Shaping a minibinder against a Bacillaceae abasic site processing protein

A tryptophan on a β-strand was the most distinctive residue of the site, lying among small and nonpolar side chains with charged loops nearby. The target was an abasic site processing protein from Bacillaceae, and the binder was a helical miniprotein of 65 residues. All structures and binding changes described here came from computation on predicted interfaces, and none was measured.

Target sequence: MCGRFTLTADAEQLMALFQLSFFPEEYVPRFNISPSQQVLSAVKAAEGYKAGYLKWGLVPFWVKDAKKWKPLINARAESLEEKASFKHLLDKRRCIIFADGYYEWKEKGGKKRPYRIVKQDGKPFAFAGLWDKNDGEAGGLPTCTIITVPANGELGEIHDRMPAIFTVREEIAAWLDKSKPFPEVRPLLKTAPENLFYAYEVSPAVNSPKNESEACIRPAEEE

Starting binder sequence: DRLMREMRRIRRLMKKYGPNKRVRRLIKRLYKAASPRGRREILRFFRRVNPPFMKKFQFELIAEE

Structure prediction before any mutation:
Amino acid sequence: MCGRFTLTADAEQLMALFQLSFFPEEYVPRFNISPSQQVLSAVKAAEGYKAGYLKWGLVPFWVKDAKKWKPLINARAESLEEKASFKHLLDKRRCIIFADGYYEWKEKGGKKRPYRIVKQDGKPFAFAGLWDKNDGEAGGLPTCTIITVPANGELGEIHDRMPAIFTVREEIAAWLDKSKPFPEVRPLLKTAPENLFYAYEVSPAVNSPKNESEACIRPAEEE
Amino acid sequence: DRLMREMRRIRRLMKKYGPNKRVRRLIKRLYKAASPRGRREILRFFRRVNPPFMKKFQFELIAEE
Repeated sequence: MCGRFTLTADAEQLMALFQLSFFPEEYVPRFNISPSQQVLSAVKAAEGYKAGYLKWGLVPFWVKDAKKWKPLINARAESLEEKASFKHLLDKRRCIIFADGYYEWKEKGGKKRPYRIVKQDGKPFAFAGLWDKNDGEAGGLPTCTIITVPANGELGEIHDRMPAIFTVREEIAAWLDKSKPFPEVRPLLKTAPENLFYAYEVSPAVNSPKNESEACIRPAEEE
Repeated sequence: DRLMREMRRIRRLMKKYGPNKRVRRLIKRLYKAASPRGRREILRFFRRVNPPFMKKFQFELIAEE
């Protein structure tokens, strides 16, 4: 499950790379982003692409008692059109979620070991996401989910799912274009090509969600 | 000017009653009617008034432009 990630780039890099016309002043880089946290996201607005925060863990608008709802941190691309939690979002409530790496745990010798997955060039990228607003949840504030696809062969050795990832501006532009109905943008939700990303084992510091230091992204030391 | 007067009025309501549904509706109405420059001013103004609320609420404003 894609449940932890990083966004370590500074604001200037993100604004330039993604051509953002608005960026929140309170942004700080993060080394260990976890479910239920605010995640830096973007949409196409009237005057360009604008960044803002969504709470990670989707609560659909129709949920009556948010305390009894399990927030949805992922949505499988293969079944989006069939799921009551997602199908109403597909045309008008698409977003991206910024990242420059994500974590997965691989079982090895009876112990789960954390790996960080990054682009070969180290640059940021975007997860495909959906967002909704539930009036009863946290004062009617918006929540999001990350869309997943099957992992490619290389990353599949670690975990069988990966985020649907955009690494080029044209894909992001199409995904965020509210004039394009979901069937037109559905093909963008695809497994990343081989050799675009690589994985390396990181320190077990990342295992605690409270660890927000650079130690989380350090390569594991040999034991 | 007129934008500043309206923002100050909404600030008073927010301080008295909190960022309830009526206050949120007033901010949305003001934001939707504003020029691009006015929208940036609205976001900056209310970020200073109630930072935790605006961190969360501003996404809805930009997404509904």

The starting binder met the target mainly through its fourth helix, which lay across strands carrying the tryptophan, W131, along with Q38, V43 and Y53. Its third helix reached the target's loop residues F22, E25 and E47. Each design carried one new mutation and was compared with the template, meaning the best design up to that point.

1. The first design carried M14L, in the binder's first helix, where the methionine had no steady contact with the target. The calculation left binding essentially unchanged, and the starting sequence remained the template. Leucine made no lasting contact either, so this exchange of nonpolar side chains probably had little means of affecting the interface.

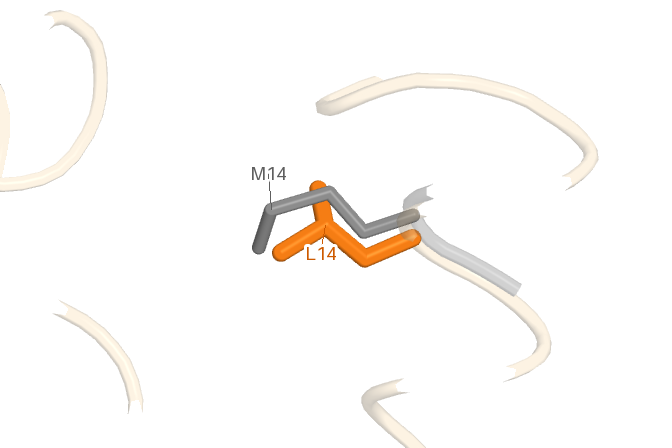
M14L is shown with no target residue near enough to draw; in the close-ups, old side chains are gray, new ones orange and target residues blue. These views use one predicted model apiece and draw its polar contacts as dashes; the text follows the consensus of the predictions, so the two can differ.

2. E65D shortened the binder's C-terminal residue. The glutamate had rested against the target's A45 and K50, with a salt bridge to K50 and a hydrogen bond to the backbone of A46. The mutation was predicted to weaken binding and was dropped. Aspartate preserved both polar interactions but lost the close fit against A45 and K50, suggesting that glutamate's extra methylene supplied useful packing.

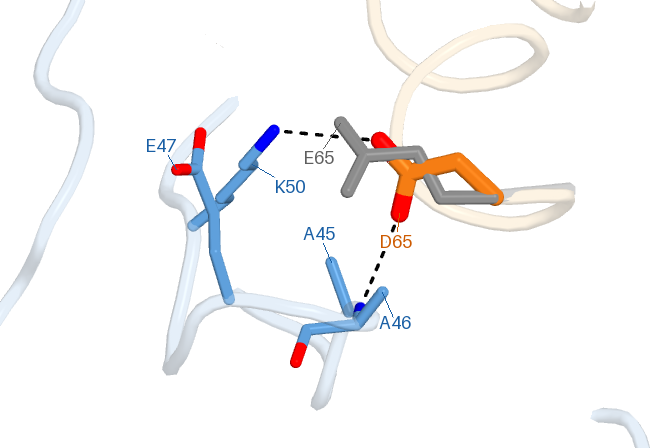
E65D is shown with target residues A45, A46, E47 and K50.

3. R47K, in the third helix, replaced an arginine that lay against the target's E25 and formed a salt bridge with it. Predicted binding was about the same, so the template kept arginine. Lysine paired with the neighboring E26 instead. With adjacent glutamates on offer, this target loop could apparently accommodate either positive side chain.

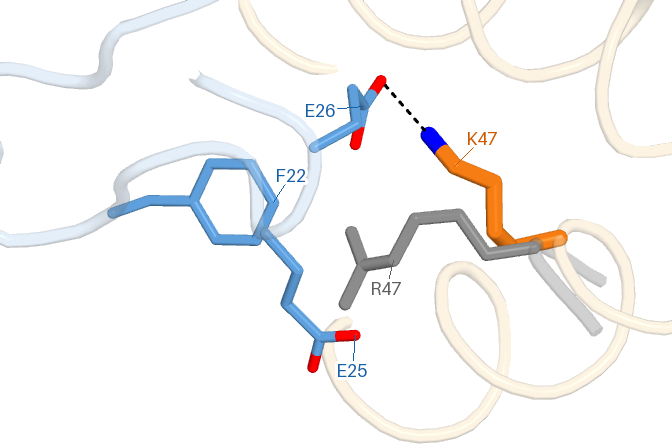
R47K is shown with target residues F22, E25 and E26.

4. K55M changed a fourth-helix lysine that touched the target's E26, Q38 and Y53. This design was predicted to strengthen binding and became the template. Methionine stayed against Q38 and Y53, while binder R47 gained a salt bridge to E26. A flexible, uncharged chain may have covered the tyrosine and glutamine without the cost of partly burying a charge, although the new salt bridge could also have contributed.

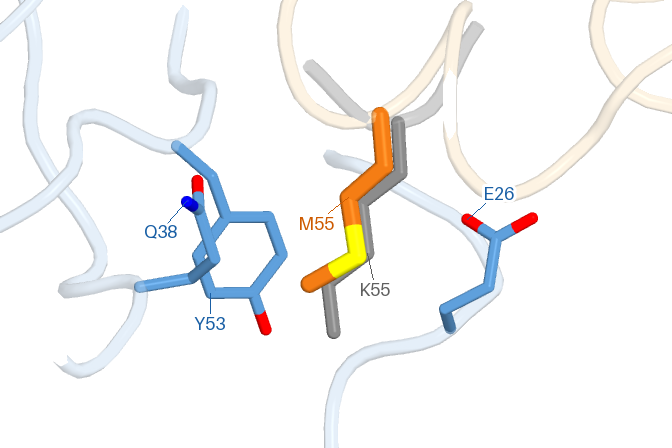
K55M is shown with target residues E26, Q38 and Y53.

5. F59M altered the middle of the fourth helix, where phenylalanine sat among the target's S41, A42, V43, G52, Y53, L54 and W131. The calculation disfavored it, and phenylalanine stayed. Methionine reached much of the same surface but missed Y53 and W131, and a new contact between binder I62 and target F22 did not make up the difference. A broad ring probably filled this largely nonpolar patch better than a slender chain.

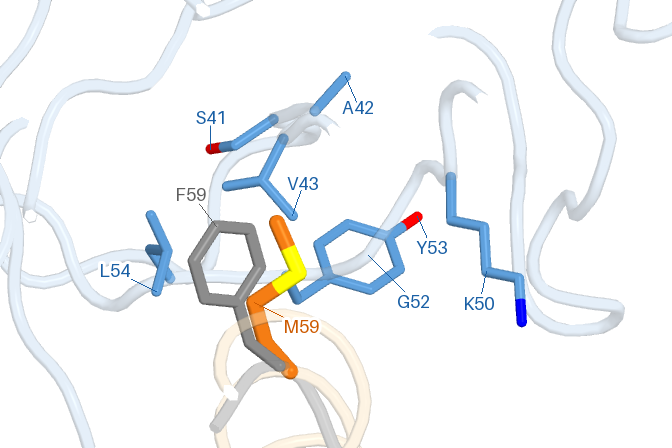
F59M is shown with target residues S41, A42, V43, K50, G52, Y53 and L54.

6. In E60Y, tyrosine replaced a fourth-helix glutamate that leaned on the target's K133 and formed a salt bridge with it. The change was predicted to impair binding and was not kept. Tyrosine touched more of the target, spreading over W131, K133, L141 and P142, but the salt bridge was gone. Binder F59 also lost target A42, and binder A63 lost target V43. The added surface seemed a poor trade for the charge pair and the seating of neighboring residues.

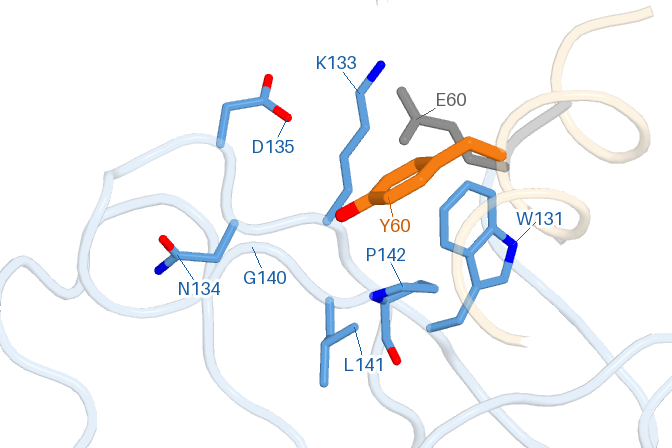
E60Y is shown with target residues W131, K133, N134, D135, G140, L141 and P142.

7. M55T put a short, branched side chain in place of the methionine lying against target Q38 and Y53. It was predicted to weaken binding by a large margin, and the template was retained. Threonine touched E26 and Y53 and hydrogen-bonded to E26, but it fell short of Q38, and binder R47 lost its salt bridge to E26. Lysine and methionine had both reached Q38, which suggested that length mattered. Threonine's modest helix propensity may have added to the penalty.

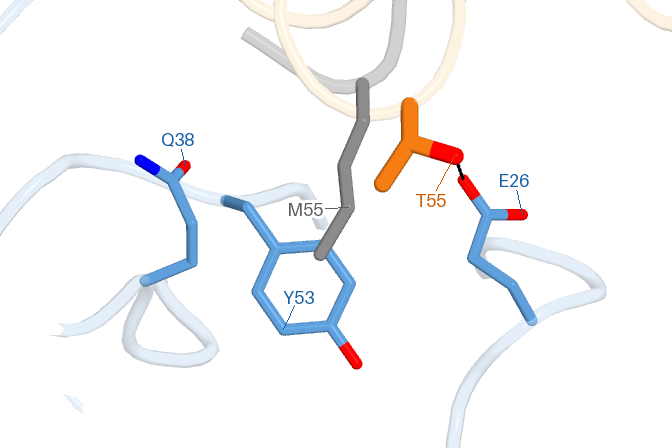
M55T is shown with target residues E26, Q38 and Y53.

8. E64D, near the end of the fourth helix, shortened a glutamate that formed a salt bridge with the target's R93. The calculation showed no appreciable change in binding, and the mutation was not carried forward. Aspartate gave up the bridge and only grazed W131. That charge pair was probably worth little, as is common for salt bridges exposed to water.

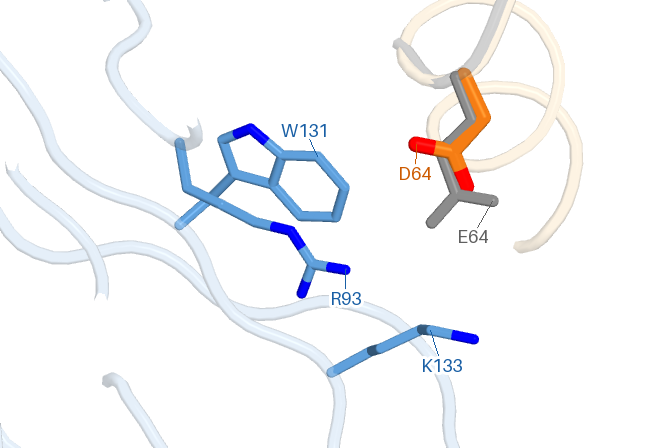
E64D is shown with target residues R93, W131 and K133.

9. K56R exchanged one positive side chain for another in the fourth helix, where lysine had touched the target's Q38 and L141. The calculation favored this design, and it became the template, with M55 retained. Arginine kept those contacts, extended to the target's K55 and P142, and hydrogen-bonded to the backbone of L141 and P142. Its flat guanidinium group can donate to several carbonyl oxygens at once, which likely suited this loop and outweighed binder F59's loss of contact with target A42.

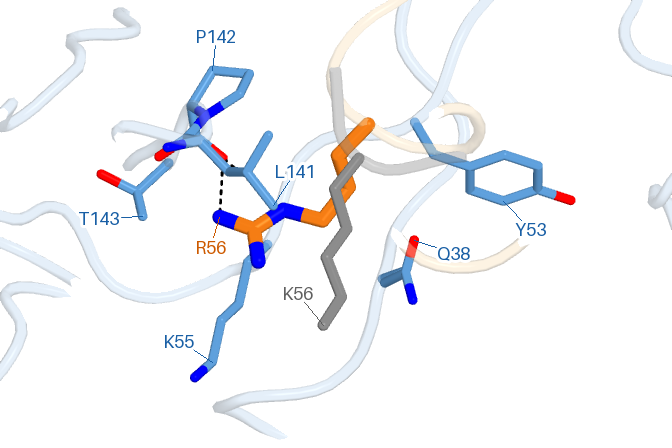
K56R is shown with target residues Q38, Y53, K55, L141, P142 and T143.

10. F59I placed a branched aliphatic residue where phenylalanine now touched the target's S41, V43, G52, Y53, L54, W131 and P142. Binding was predicted to weaken, so the template stood. Isoleucine held V43, G52, Y53 and L54 but lost the rest, and binder A63 drew away from target V43. Like methionine, it failed to reach W131, implying that the patch called for the size and shape of a ring as well as a nonpolar character.

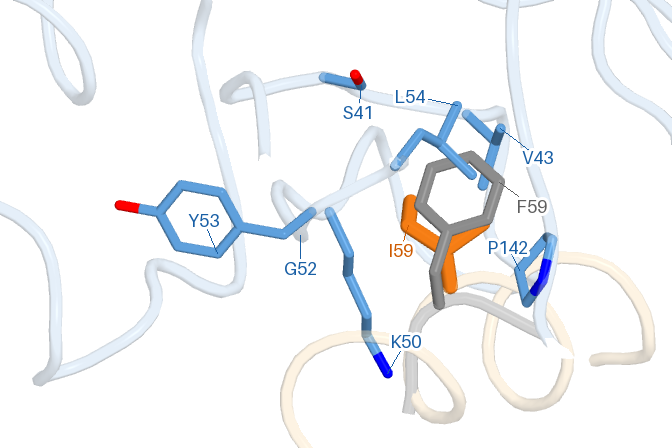
F59I is shown with target residues S41, V43, K50, G52, Y53, L54 and P142.

11. R9K changed a first-helix arginine that had no persistent partner on the target. The calculation was indifferent to it, and arginine was kept. Lysine likewise stayed clear of the target, as might be expected for a conservative exchange away from the interface.

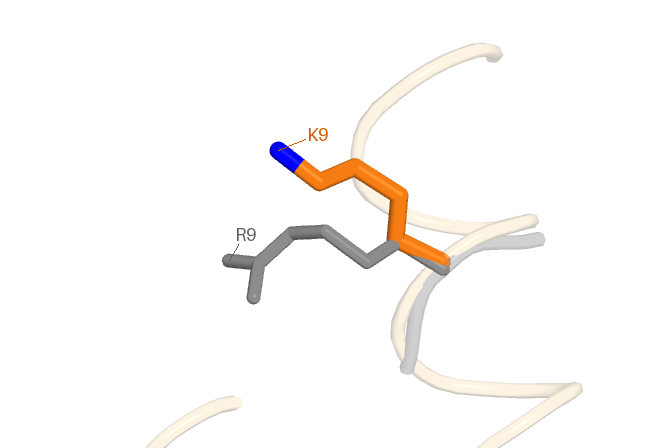
R9K is shown with no target residue close enough to draw.

12. I62F enlarged a fourth-helix residue that had rested against the target's V43 and K50. It was predicted to improve binding and joined M55 and R56 in a new template. Phenylalanine left V43 and instead touched F22, K50 and A51. Nearby, binder F59 regained target A42 while losing Y53 and P142. The larger ring probably helped by spanning the gap between the target's F22 loop and the strand bearing K50 and A51.

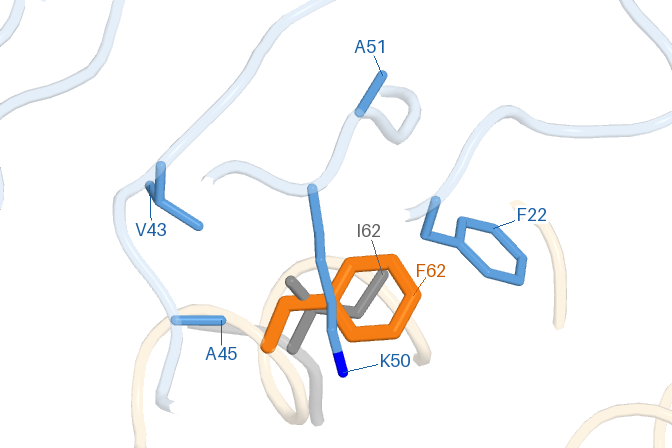
I62F is shown with target residues F22, V43, A45, K50 and A51.

13. F62D substituted a small acid for the ring that touched target F22, K50 and A51. This was predicted to impair binding, and F62 remained. Aspartate formed a salt bridge with K50 but lost F22 and A51. Elsewhere, binder R47 gained contacts with target E25 and E26, and binder Q58 hydrogen-bonded to the backbone of target A51. The binder's R56, F59 and E65, however, lost their packing with the target's P142, A42 and K50, respectively. The new polar interactions apparently could not repay the lost packing.

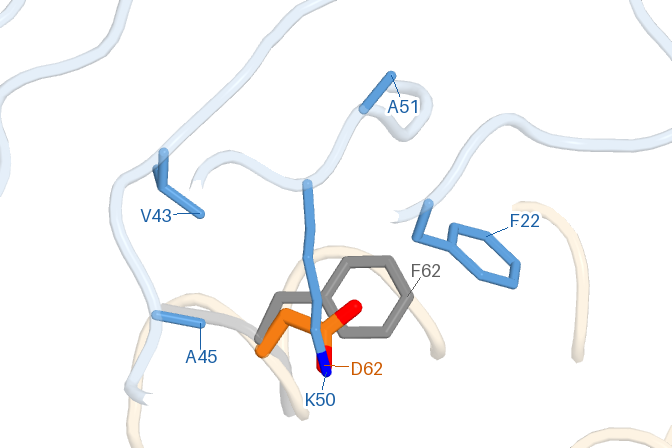
F62D is shown with target residues F22, V43, A45, K50 and A51.

14. M55H introduced an imidazole ring where methionine, in the current template, touched the target's E26, Q38 and Y53. The design was disfavored by the calculation and set aside. Histidine lay against E26 and Y53 and hydrogen-bonded to E26, but lost Q38. Threonine had shown the same pattern, strengthening the inference that a hydrogen bond to E26 was no substitute for a long chain reaching Q38.

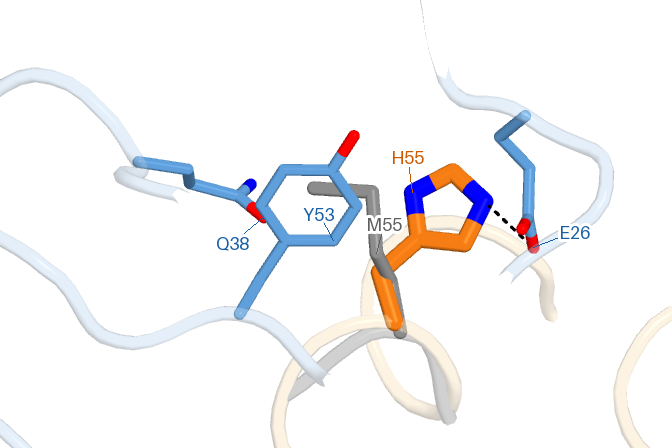
M55H is shown with target residues E26, Q38 and Y53.

15. F62Q offered a neutral polar side chain in place of the phenylalanine against target F22, K50 and A51. Glutamine was predicted to weaken binding and was not adopted. It still touched F22 and K50 but lost A51, and binder F59 lost target A42, although binder R47 gained a salt bridge with target E26. Since aspartate had also fallen short, the likely advantage of phenylalanine was its broad nonpolar face, which neither polar residue could supply.

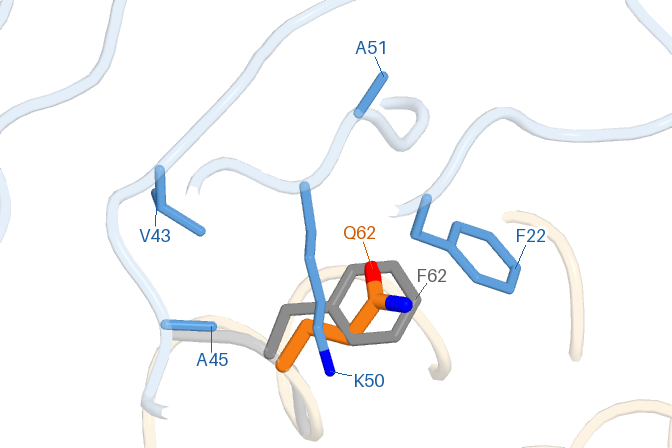
F62Q is shown with target residues F22, V43, A45, K50 and A51.

The best design overall was the twelfth, combining K55M, K56R and I62F. It was predicted to bind far more strongly than the starting sequence, and its interface was modelled with confidence.

Final binder sequence: DRLMREMRRIRRLMKKYGPNKRVRRLIKRLYKAASPRGRREILRFFRRVNPPFMMRFQFELFAEE

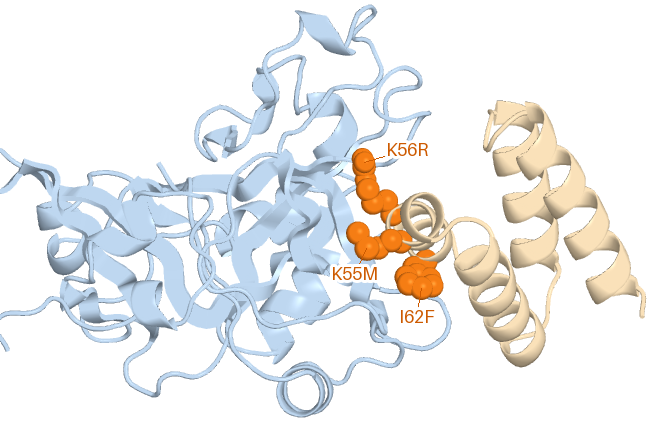
The whole final complex is shown with the target in pale blue, the binder in pale orange and the side chains that differ from the start as orange spheres.

In this complex, the binder's F53 and F57 also touched target L141. From the second helix, binder K21 formed a salt bridge with target D135, and binder R24 hydrogen-bonded to the backbone of target G139. None of these positions was mutated, so their individual worth remained unknown.

For this target, the predictions favored an interface carried by the binder's fourth helix and C-terminus. They preferred an aromatic ring at binder position 59, against target V43, L54 and W131, and another at 62, against target F22, K50 and A51. Position 55 did best with a long, uncharged chain across the target's Q38 and Y53, and position 56 with an arginine bonding to the backbone of L141 and P142. Glutamate was favored at 60, paired with target K133, and at 65, where it both paired with and lay against target K50. Conservative exchanges at binder positions 9, 14, 47 and 64 made little predicted difference. The changes to avoid, by the same calculations, were smaller nonaromatic residues at 59, polar residues at 62, threonine or histidine at 55, tyrosine at 60 and a shorter acid at 65.